# Reading the interface between a minibinder and a DUF4384 protein

The target is a DUF4384 domain-containing protein from Streptosporangiales, possibly a single domain of it. Its site consists of strands and adjoining loops, where hydrophobic side chains lie among charged ones, mostly acidic.

Target sequence: MHGNPMPDSYVYVTEEGVTRHYADGSVEALAWEDVVEVRVVTEDGADVLYILLDRDGEGCVVPRSATDATFLARLRYLPDFDLERFVVAAESAHDGVVVVWRSPDPPSTLPDLEYD

Starting minibinder: HFDPYAAFAGMSFEQRVRFVFSVEAVARAGTEEAFERGVEELHRRLGMSREALRVMLREFLRQ

Structure prediction before any mutation:
């Protein structure tokens, strides 16, 4: 049966940002300058997921298994990035979502939070 | 008949995470535009029909 999905996605990390390429040809892209929040999501028996969120709340979901040392090196250049907090979250044995970093300049002061 | 909770439970871990974050983003924005963007993004990523995704999103937003 040729419907078995490819399990792989590829993450490319550059000075400009992160792109994730899915087996179906779709692409997710996020510039480092647009990242305002990083989360680590864990579940027992599953790959760890890193969530990079922009000021609009849109995310790039990056499995740890799809990254290499370049990804971690770039995360460490985020202002005030706490490597120890990141490592503790990523090594958690329990299911969880941990916000490991927020931009010191808050994301856009979303004006429509009070109006809809 | 469609059961949104069975559908959610049948997703991979990554798919469940993406779905939950879409619910959060839609809830935070609180607009129909954000809801429809969420439906389209999830359709693209998960391959589920838009109709099923609307049912799922509405159900999970009620919580």
């Amino acid at each position: 049966m040729h419907g078995n999905p490819m399990p792989d996605s590829y993450v490319y990390v550059t000075e400009e940002g992160v792109t994730r390429h899915y087996a179906d040809g779709s692409v997710e892209a996020l510039a480092w300058e647009d990242v305002v929040e990083v989360r680590v999501v864990t579940e027992d028996g599953a790959d760890v997921l890193y969530i990079l969120l922009d000021r609009d709340g849109e995310g790039c979901v990056v499995p740890r298994s799809a990254t290499d040392a370049t990804f971690l090196a770039r995360l460490r250049y985020l202002p005030d990035f706490d490597l120890e907090r990141f490592v503790v979250a990523a090594e958690s044995a329990h299911d969880g979502v941990v916000v490991v970093w927020r931009s010191p300049d808050p994301p856009s002061t979303l004006p429509d939070l009070e109006y809809d | 008949h469609f059961d949104p909770y069975a559908a959610f439970a049948g997703m991979s871990f990554e798919q469940r995470v993406r779905f939950v974050f879409s619910v959060e983003a839609v809830a935070r924005a609180g607009t129909e535009e954000a809801f429809e963007r969420g439906v389209e993004e999830l359709h693209r990523r998960l391959g589920m029909s838009r109709e099923a995704l609307r049912v799922m999103l509405r159900e999970f937003l009620r919580q």

The 63-residue binder faces the site with helices 2 and 3. All structures and binding outcomes here come from computation, and none was measured. Each mutant is built on, and compared with, the best binder so far, called the baseline. Target residues are marked as such, and all others belong to the binder.

## Charged positions on helices 2 and 3

On helix 2, Glu14 forms a salt bridge with target Arg20 and rests against target Leu49 and Val61, while Ala29 has no steady partner. What do Glu14→Ser and Ala29→Val do together?

Prediction: The calculation strongly disfavors the pair. No reliable pose emerges, so a lost salt bridge is only a possible explanation.

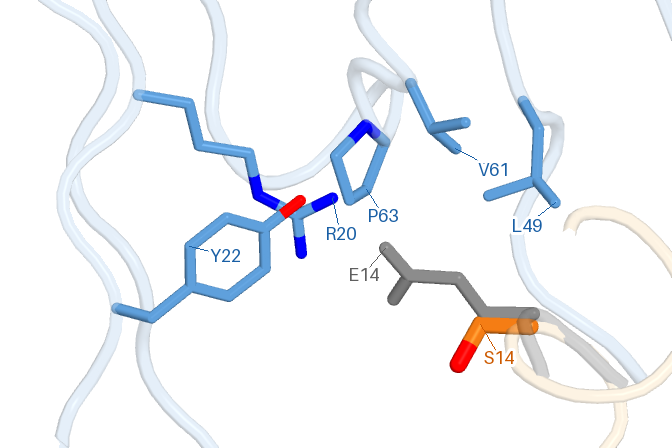
Glu14→Ser laid onto the baseline pose near target Arg20, Leu49 and Val61, with the old side chain gray, the new one orange and target residues blue. These views use one predicted model apiece and draw its polar contacts as dashes; the text counts only contacts that most of the models share.

Glu41, on helix 3, lies close to the similarly charged target Glu28. What follows from Glu41→Arg?

Prediction: The modelled interaction gets much stronger, and this mutant becomes the baseline. Arg41 forms a salt bridge with target Glu58. Removing a negative charge from an acidic neighborhood probably helps, and the new pairing may add to that.

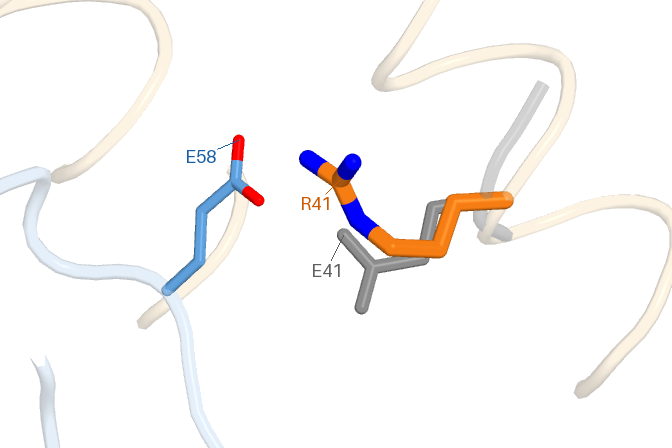
Glu41→Arg beside target Glu58.

Arg18, on helix 2, hydrogen-bonds to target Tyr22, pairs with target Glu28 and leans on target Val61, though it also lies near the positive target Arg20. Farther along the helix, Arg28 touches target Leu110 and Pro111. How does Arg18→Trp with Arg28→Leu fare?

Prediction: It is far inferior by the score. Trp18 lies against target Met6, Glu28 and Val61, and Leu28 against target Asp56. The added packing apparently cannot replace the lost polar bonds, although either mutation could be responsible.

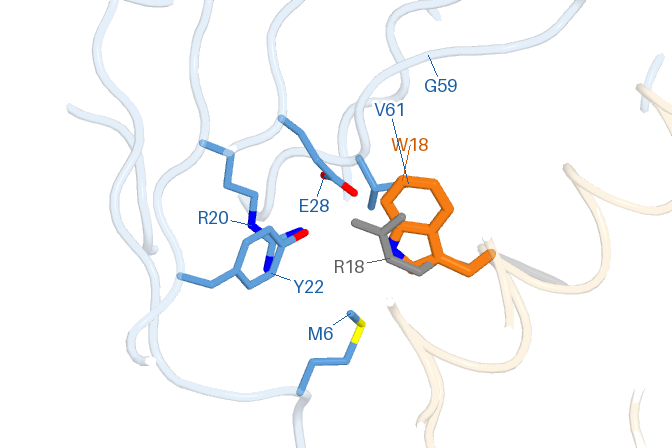
Arg18→Trp among target Met6, Tyr22, Glu28 and Val61.

What if the same arginines change through Arg18→Ile and Arg28→Asn?

Prediction: Affinity is expected to fall sharply. Ile18 only grazes target Val61, and Asn28 has no lasting contact. Binder Phe21 also trades target Ile51 for target Leu53, Gly57 and Glu58, suggesting that the disturbance spreads beyond the mutated positions.

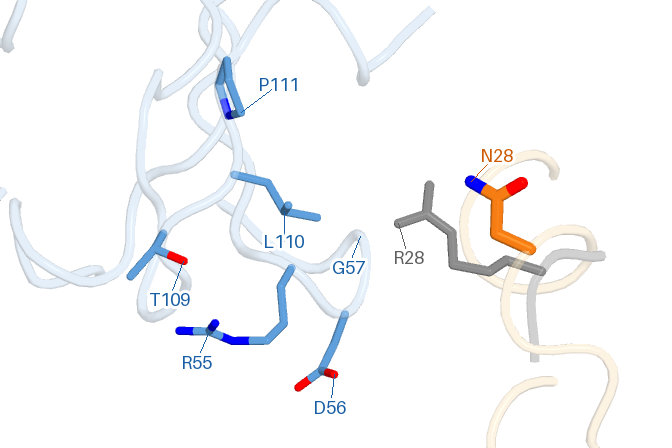
Arg28→Asn with target Asp56, Leu110 and Pro111.

Glu14→Val puts a branched hydrophobic residue in place of the partner of target Arg20, and Arg28→His alters the residue touching target Leu110 and Pro111. What is their combined effect?

Prediction: They are expected to hurt greatly. The binder cannot be placed with confidence, so contacts offer no explanation, though valine could not keep the glutamate's salt bridge.

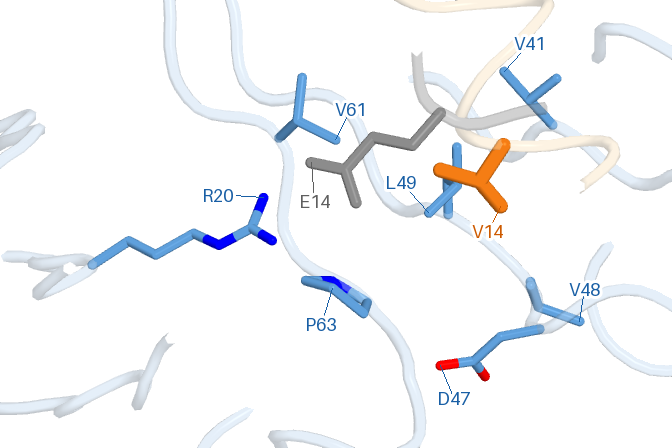
Glu14→Val laid onto the baseline pose near target Arg20, Leu49 and Val61.

## Helix 2 across the strands and loops

Phe13, on helix 2, nestles among target Val41, Thr42, Glu43, Ala46 and Leu49. What happens when Phe13→Arg accompanies Arg18→Val, which replaces the partner of target Tyr22 and Glu28?

Prediction: The calculation disfavors this mutant. In a shifted pose, Arg13 pairs with target Glu43 and hydrogen-bonds to the backbone of target Val41 and Asp47, while Val18 just brushes target Val61. Binder Arg16 loses its own salt bridge to target Glu43, so the new bonds seem to come at the expense of existing ones.

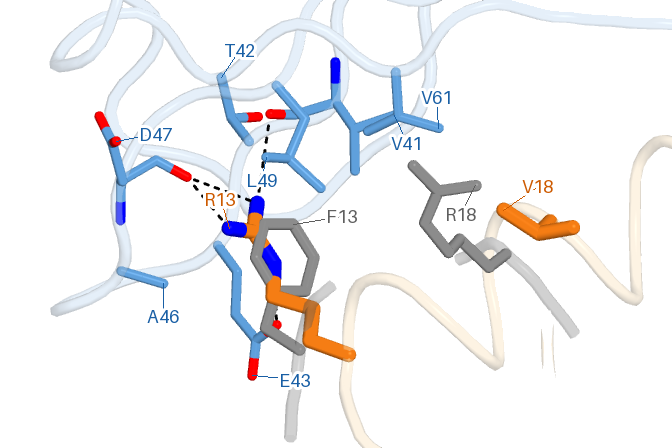
Phe13→Arg and Arg18→Val with target Val41, Glu43, Asp47, Leu49 and Val61.

Along the same helix, Phe21 sits against target Ile51, and Ala25 hardly reaches target Asp56 and Gly57. How do Phe21→Ile and Ala25→Arg compare?

Prediction: The mutant is superior by the score, and both mutations enter the baseline. Ile21 keeps the contact with target Ile51. Arg25 hydrogen-bonds to the backbone of target Gly57 and forms a salt bridge with target Glu58. A long, positive side chain plausibly suits this acidic edge, but neither mutation is tested alone.

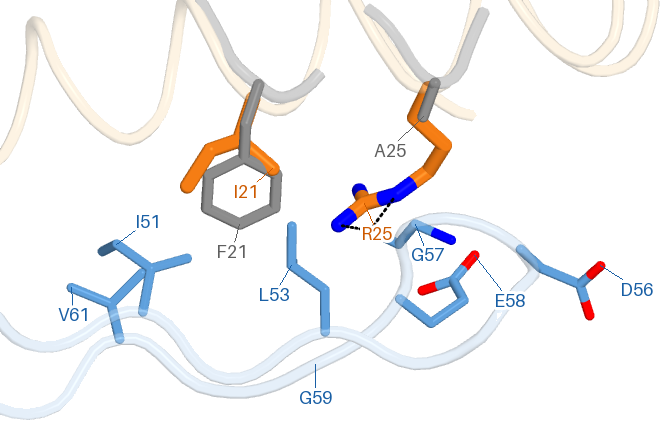
Phe21→Ile and Ala25→Arg with target Ile51, Gly57 and Glu58.

Glu24, also on helix 2, pairs with target Arg39. What comes of Glu24→Gly together with Arg18→Leu, beside target Tyr22 and Glu28?

Prediction: The modelled interaction gets much weaker. The binder shifts, Leu18 retains only the packing against target Val61, and Gly24 has no stable partner. Losing both charge pairs is a likely cause, and glycine may also loosen the helix.

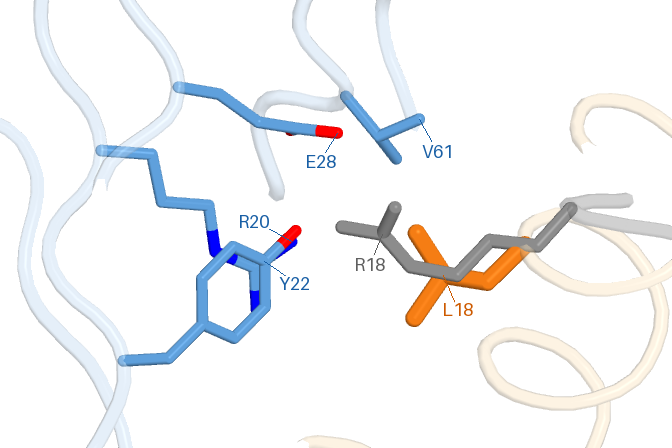
Arg18→Leu among target Arg20, Tyr22, Glu28 and Val61.

## The strand surface from target Tyr22 to Ile51

In the current baseline, Arg45 on helix 3 lies against target Tyr22 and hydrogen-bonds to target Ser26. What does Arg45→Asn do?

Prediction: It is expected to reduce affinity. Asn45 makes only a glancing contact with target Glu28. Asparagine can form hydrogen bonds, but it is probably too short to reach the arginine's partners.

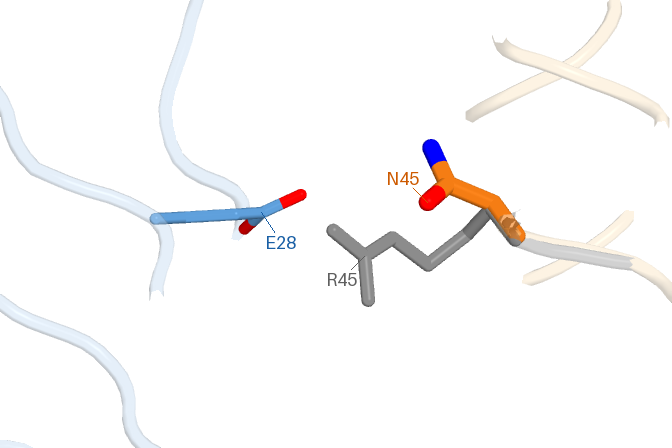
Arg45→Asn near target Glu28, with the old binder laid onto the new pose.

Glu14 touches the hydrophobic target Leu49 and Val61 as well as pairing with target Arg20. How does Glu14→Leu perform by itself?

Prediction: It is heavily disfavored by the calculation, which finds no dependable pose. With no second mutation involved, the result suggests that hydrophobic packing here cannot substitute for the glutamate's charge.

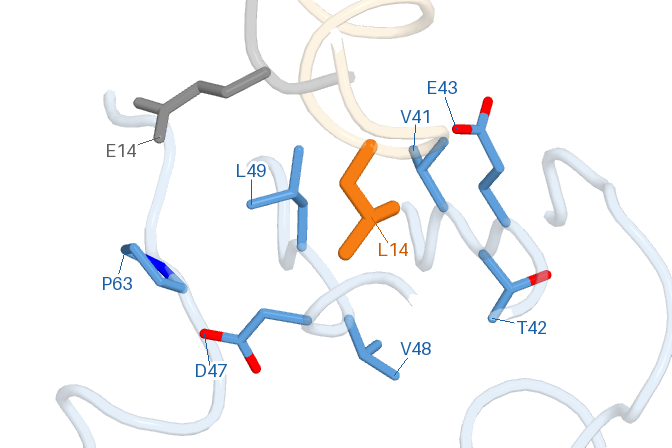
Glu14→Leu laid onto the baseline pose near target Val41, Leu49 and Pro63.

Val17, on helix 2, fits against target Leu49 and Ile51, and its neighbor Arg18 bonds to target Tyr22 and Glu28. What results from Val17→Phe with Arg18→Ala?

Prediction: By the score, this mutant is far inferior. Its placement is uncertain. The ring may crowd the strands, and alanine cannot make arginine's polar bonds, but these effects cannot be separated.

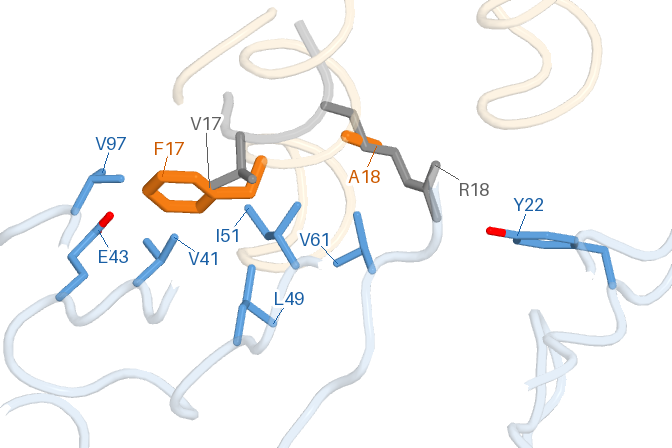
Val17→Phe and Arg18→Ala with target Tyr22, Leu49, Ile51 and Val61.

Ile21 rests on target Ile51, as phenylalanine did before it. What about Ile21→Trp?

Prediction: A large loss of affinity is expected. No trustworthy bound arrangement appears. Since both isoleucine and phenylalanine are accommodated, tryptophan's double ring may simply exceed the available room.

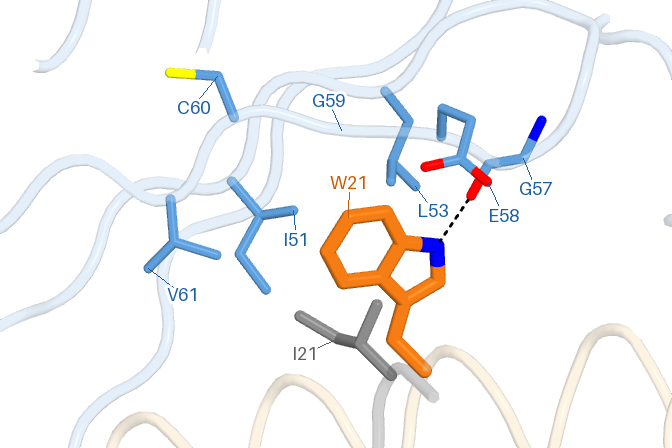
Ile21→Trp with target Ile51, Leu53 and Val61.

## Polar contacts around the rim

Arg28 now lies against target Asp56 and hydrogen-bonds to its backbone, while Arg41 pairs with target Glu58. Where do Arg28→Gly and Arg41→Tyr lead?

Prediction: The modelled interaction gets weaker. Gly28 makes no consistent contact, and Tyr41 hydrogen-bonds to target Glu28. The cost could lie in the lost loop contact, a more flexible helix or the change of partner at position 41.

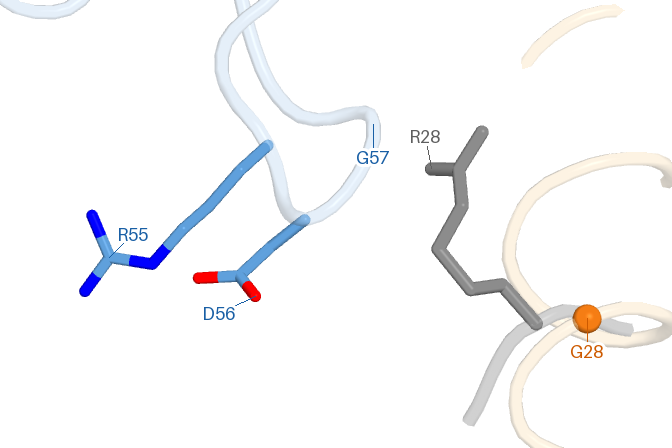
Arg28→Gly beside target Arg55, Asp56 and Gly57.

On helix 2, Glu14 and Arg16 form salt bridges with target Arg20 and Glu43, respectively. What is the effect of Glu14→Lys with Arg16→Gln?

Prediction: The combination is expected to hurt severely, and it yields no convincing pose. Lysine would presumably repel target Arg20, while neutral glutamine could not keep the salt bridge to target Glu43.

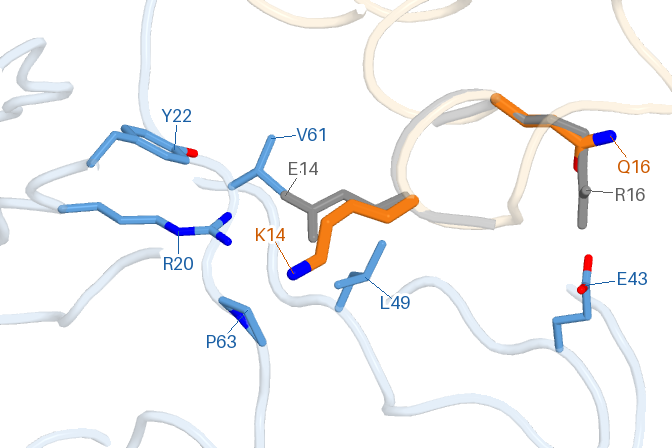
Glu14→Lys and Arg16→Gln laid onto the baseline pose near target Arg20 and Glu43.

Arg16→Tyr replaces the partner of target Glu43, and Arg45→Lys changes the residue touching target Tyr22 and Ser26. How does this pair rank?

Prediction: It is greatly inferior by the score. Without a credible pose the cause stays open, but tyrosine lacks the positive charge, and lysine lacks the flat end group that arginine can lay against a ring.

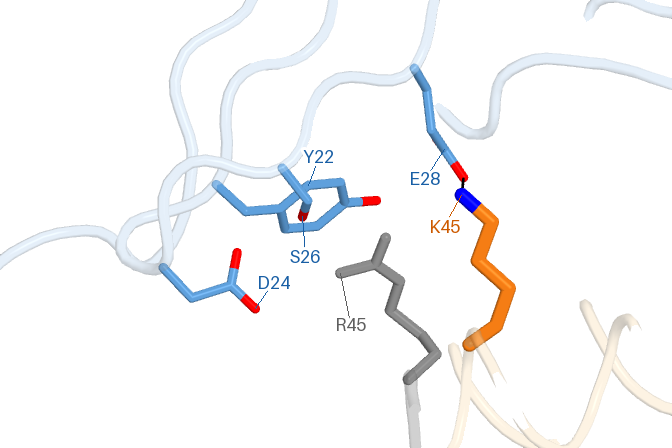
Arg45→Lys with target Tyr22, Ser26 and Glu28.

Arg18→Lys keeps a positive charge next to target Tyr22 and Glu28, while Arg28→Pro replaces the residue touching target Asp56. What do they do together?

Prediction: The calculation disfavors them by a wide margin. Lys18 preserves the same kinds of contact as arginine, whereas Pro28 has no steady partner. Proline's tendency to disrupt helices makes it a reasonable suspect, though lysine may contribute.

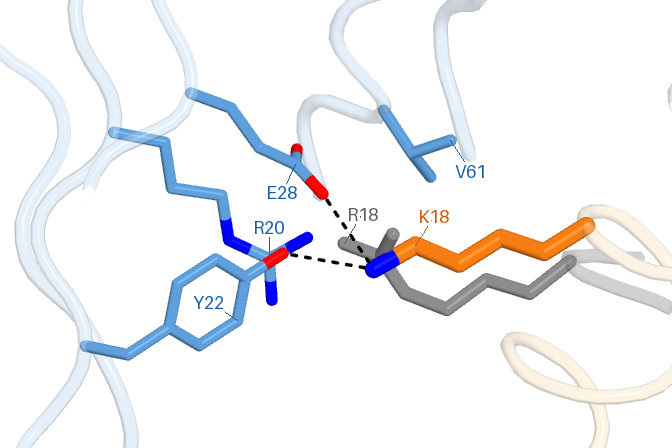
Arg18→Lys among target Arg20, Tyr22, Glu28 and Val61.

On helix 3, Glu32 has no regular contact with the target, and Arg41 pairs with target Glu58. What follows from Glu32→Arg with Arg41→Gln?

Prediction: The pair is expected to enhance affinity, and it joins the baseline. Arg32 likewise finds no steady partner, but Gln41 hydrogen-bonds to target Glu58, and binder Arg37 gains a salt bridge to that residue. Position 41 therefore seems not to require a positive charge, although neither mutation can be credited separately.

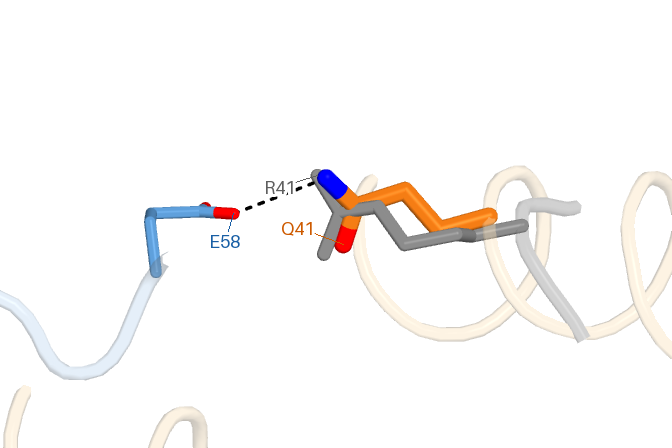
Arg41→Gln beside target Glu58.

## The whole interface

The best design carries Phe21→Ile, Ala25→Arg, Glu32→Arg and Glu41→Gln, and it is far superior to the start by the score, with a confidently predicted interface.

Its sequence: HFDPYAAFAGMSFEQRVRFVISVERVARAGTREAFERGVEQLHRRLGMSREALRVMLREFLRQ

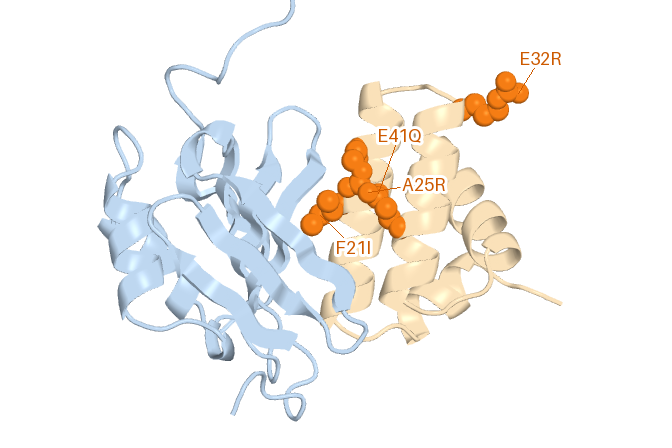
The whole final complex, with the target pale blue, the binder pale orange and side chains that differ from the start as orange spheres.

The predictions favor a hydrophobic stripe on helix 2, where Phe13, Val17 and Ile21 cover target Val41, Leu49 and Ile51, surrounded by complementary charges. Single mutations support an acid at position 14, facing target Arg20, and a long arginine at 45, reaching target Tyr22 and Ser26. Arg16, Arg18 and Glu24 pair with target Glu43, Glu28 and Arg39, respectively. The case for keeping them, like that for Phe13, Val17 and Arg28, rests on double mutants.

Near target Glu58, the predictions favor positive or neutral hydrogen-bond donors, as Arg25, Arg37 and Gln41 provide. They argue against an acid at position 41, loss of the acid at 14, tryptophan at 21 and a short side chain at 45. Less directly, they also discourage hydrophobic replacements at 18 and glycine or proline in helix 2.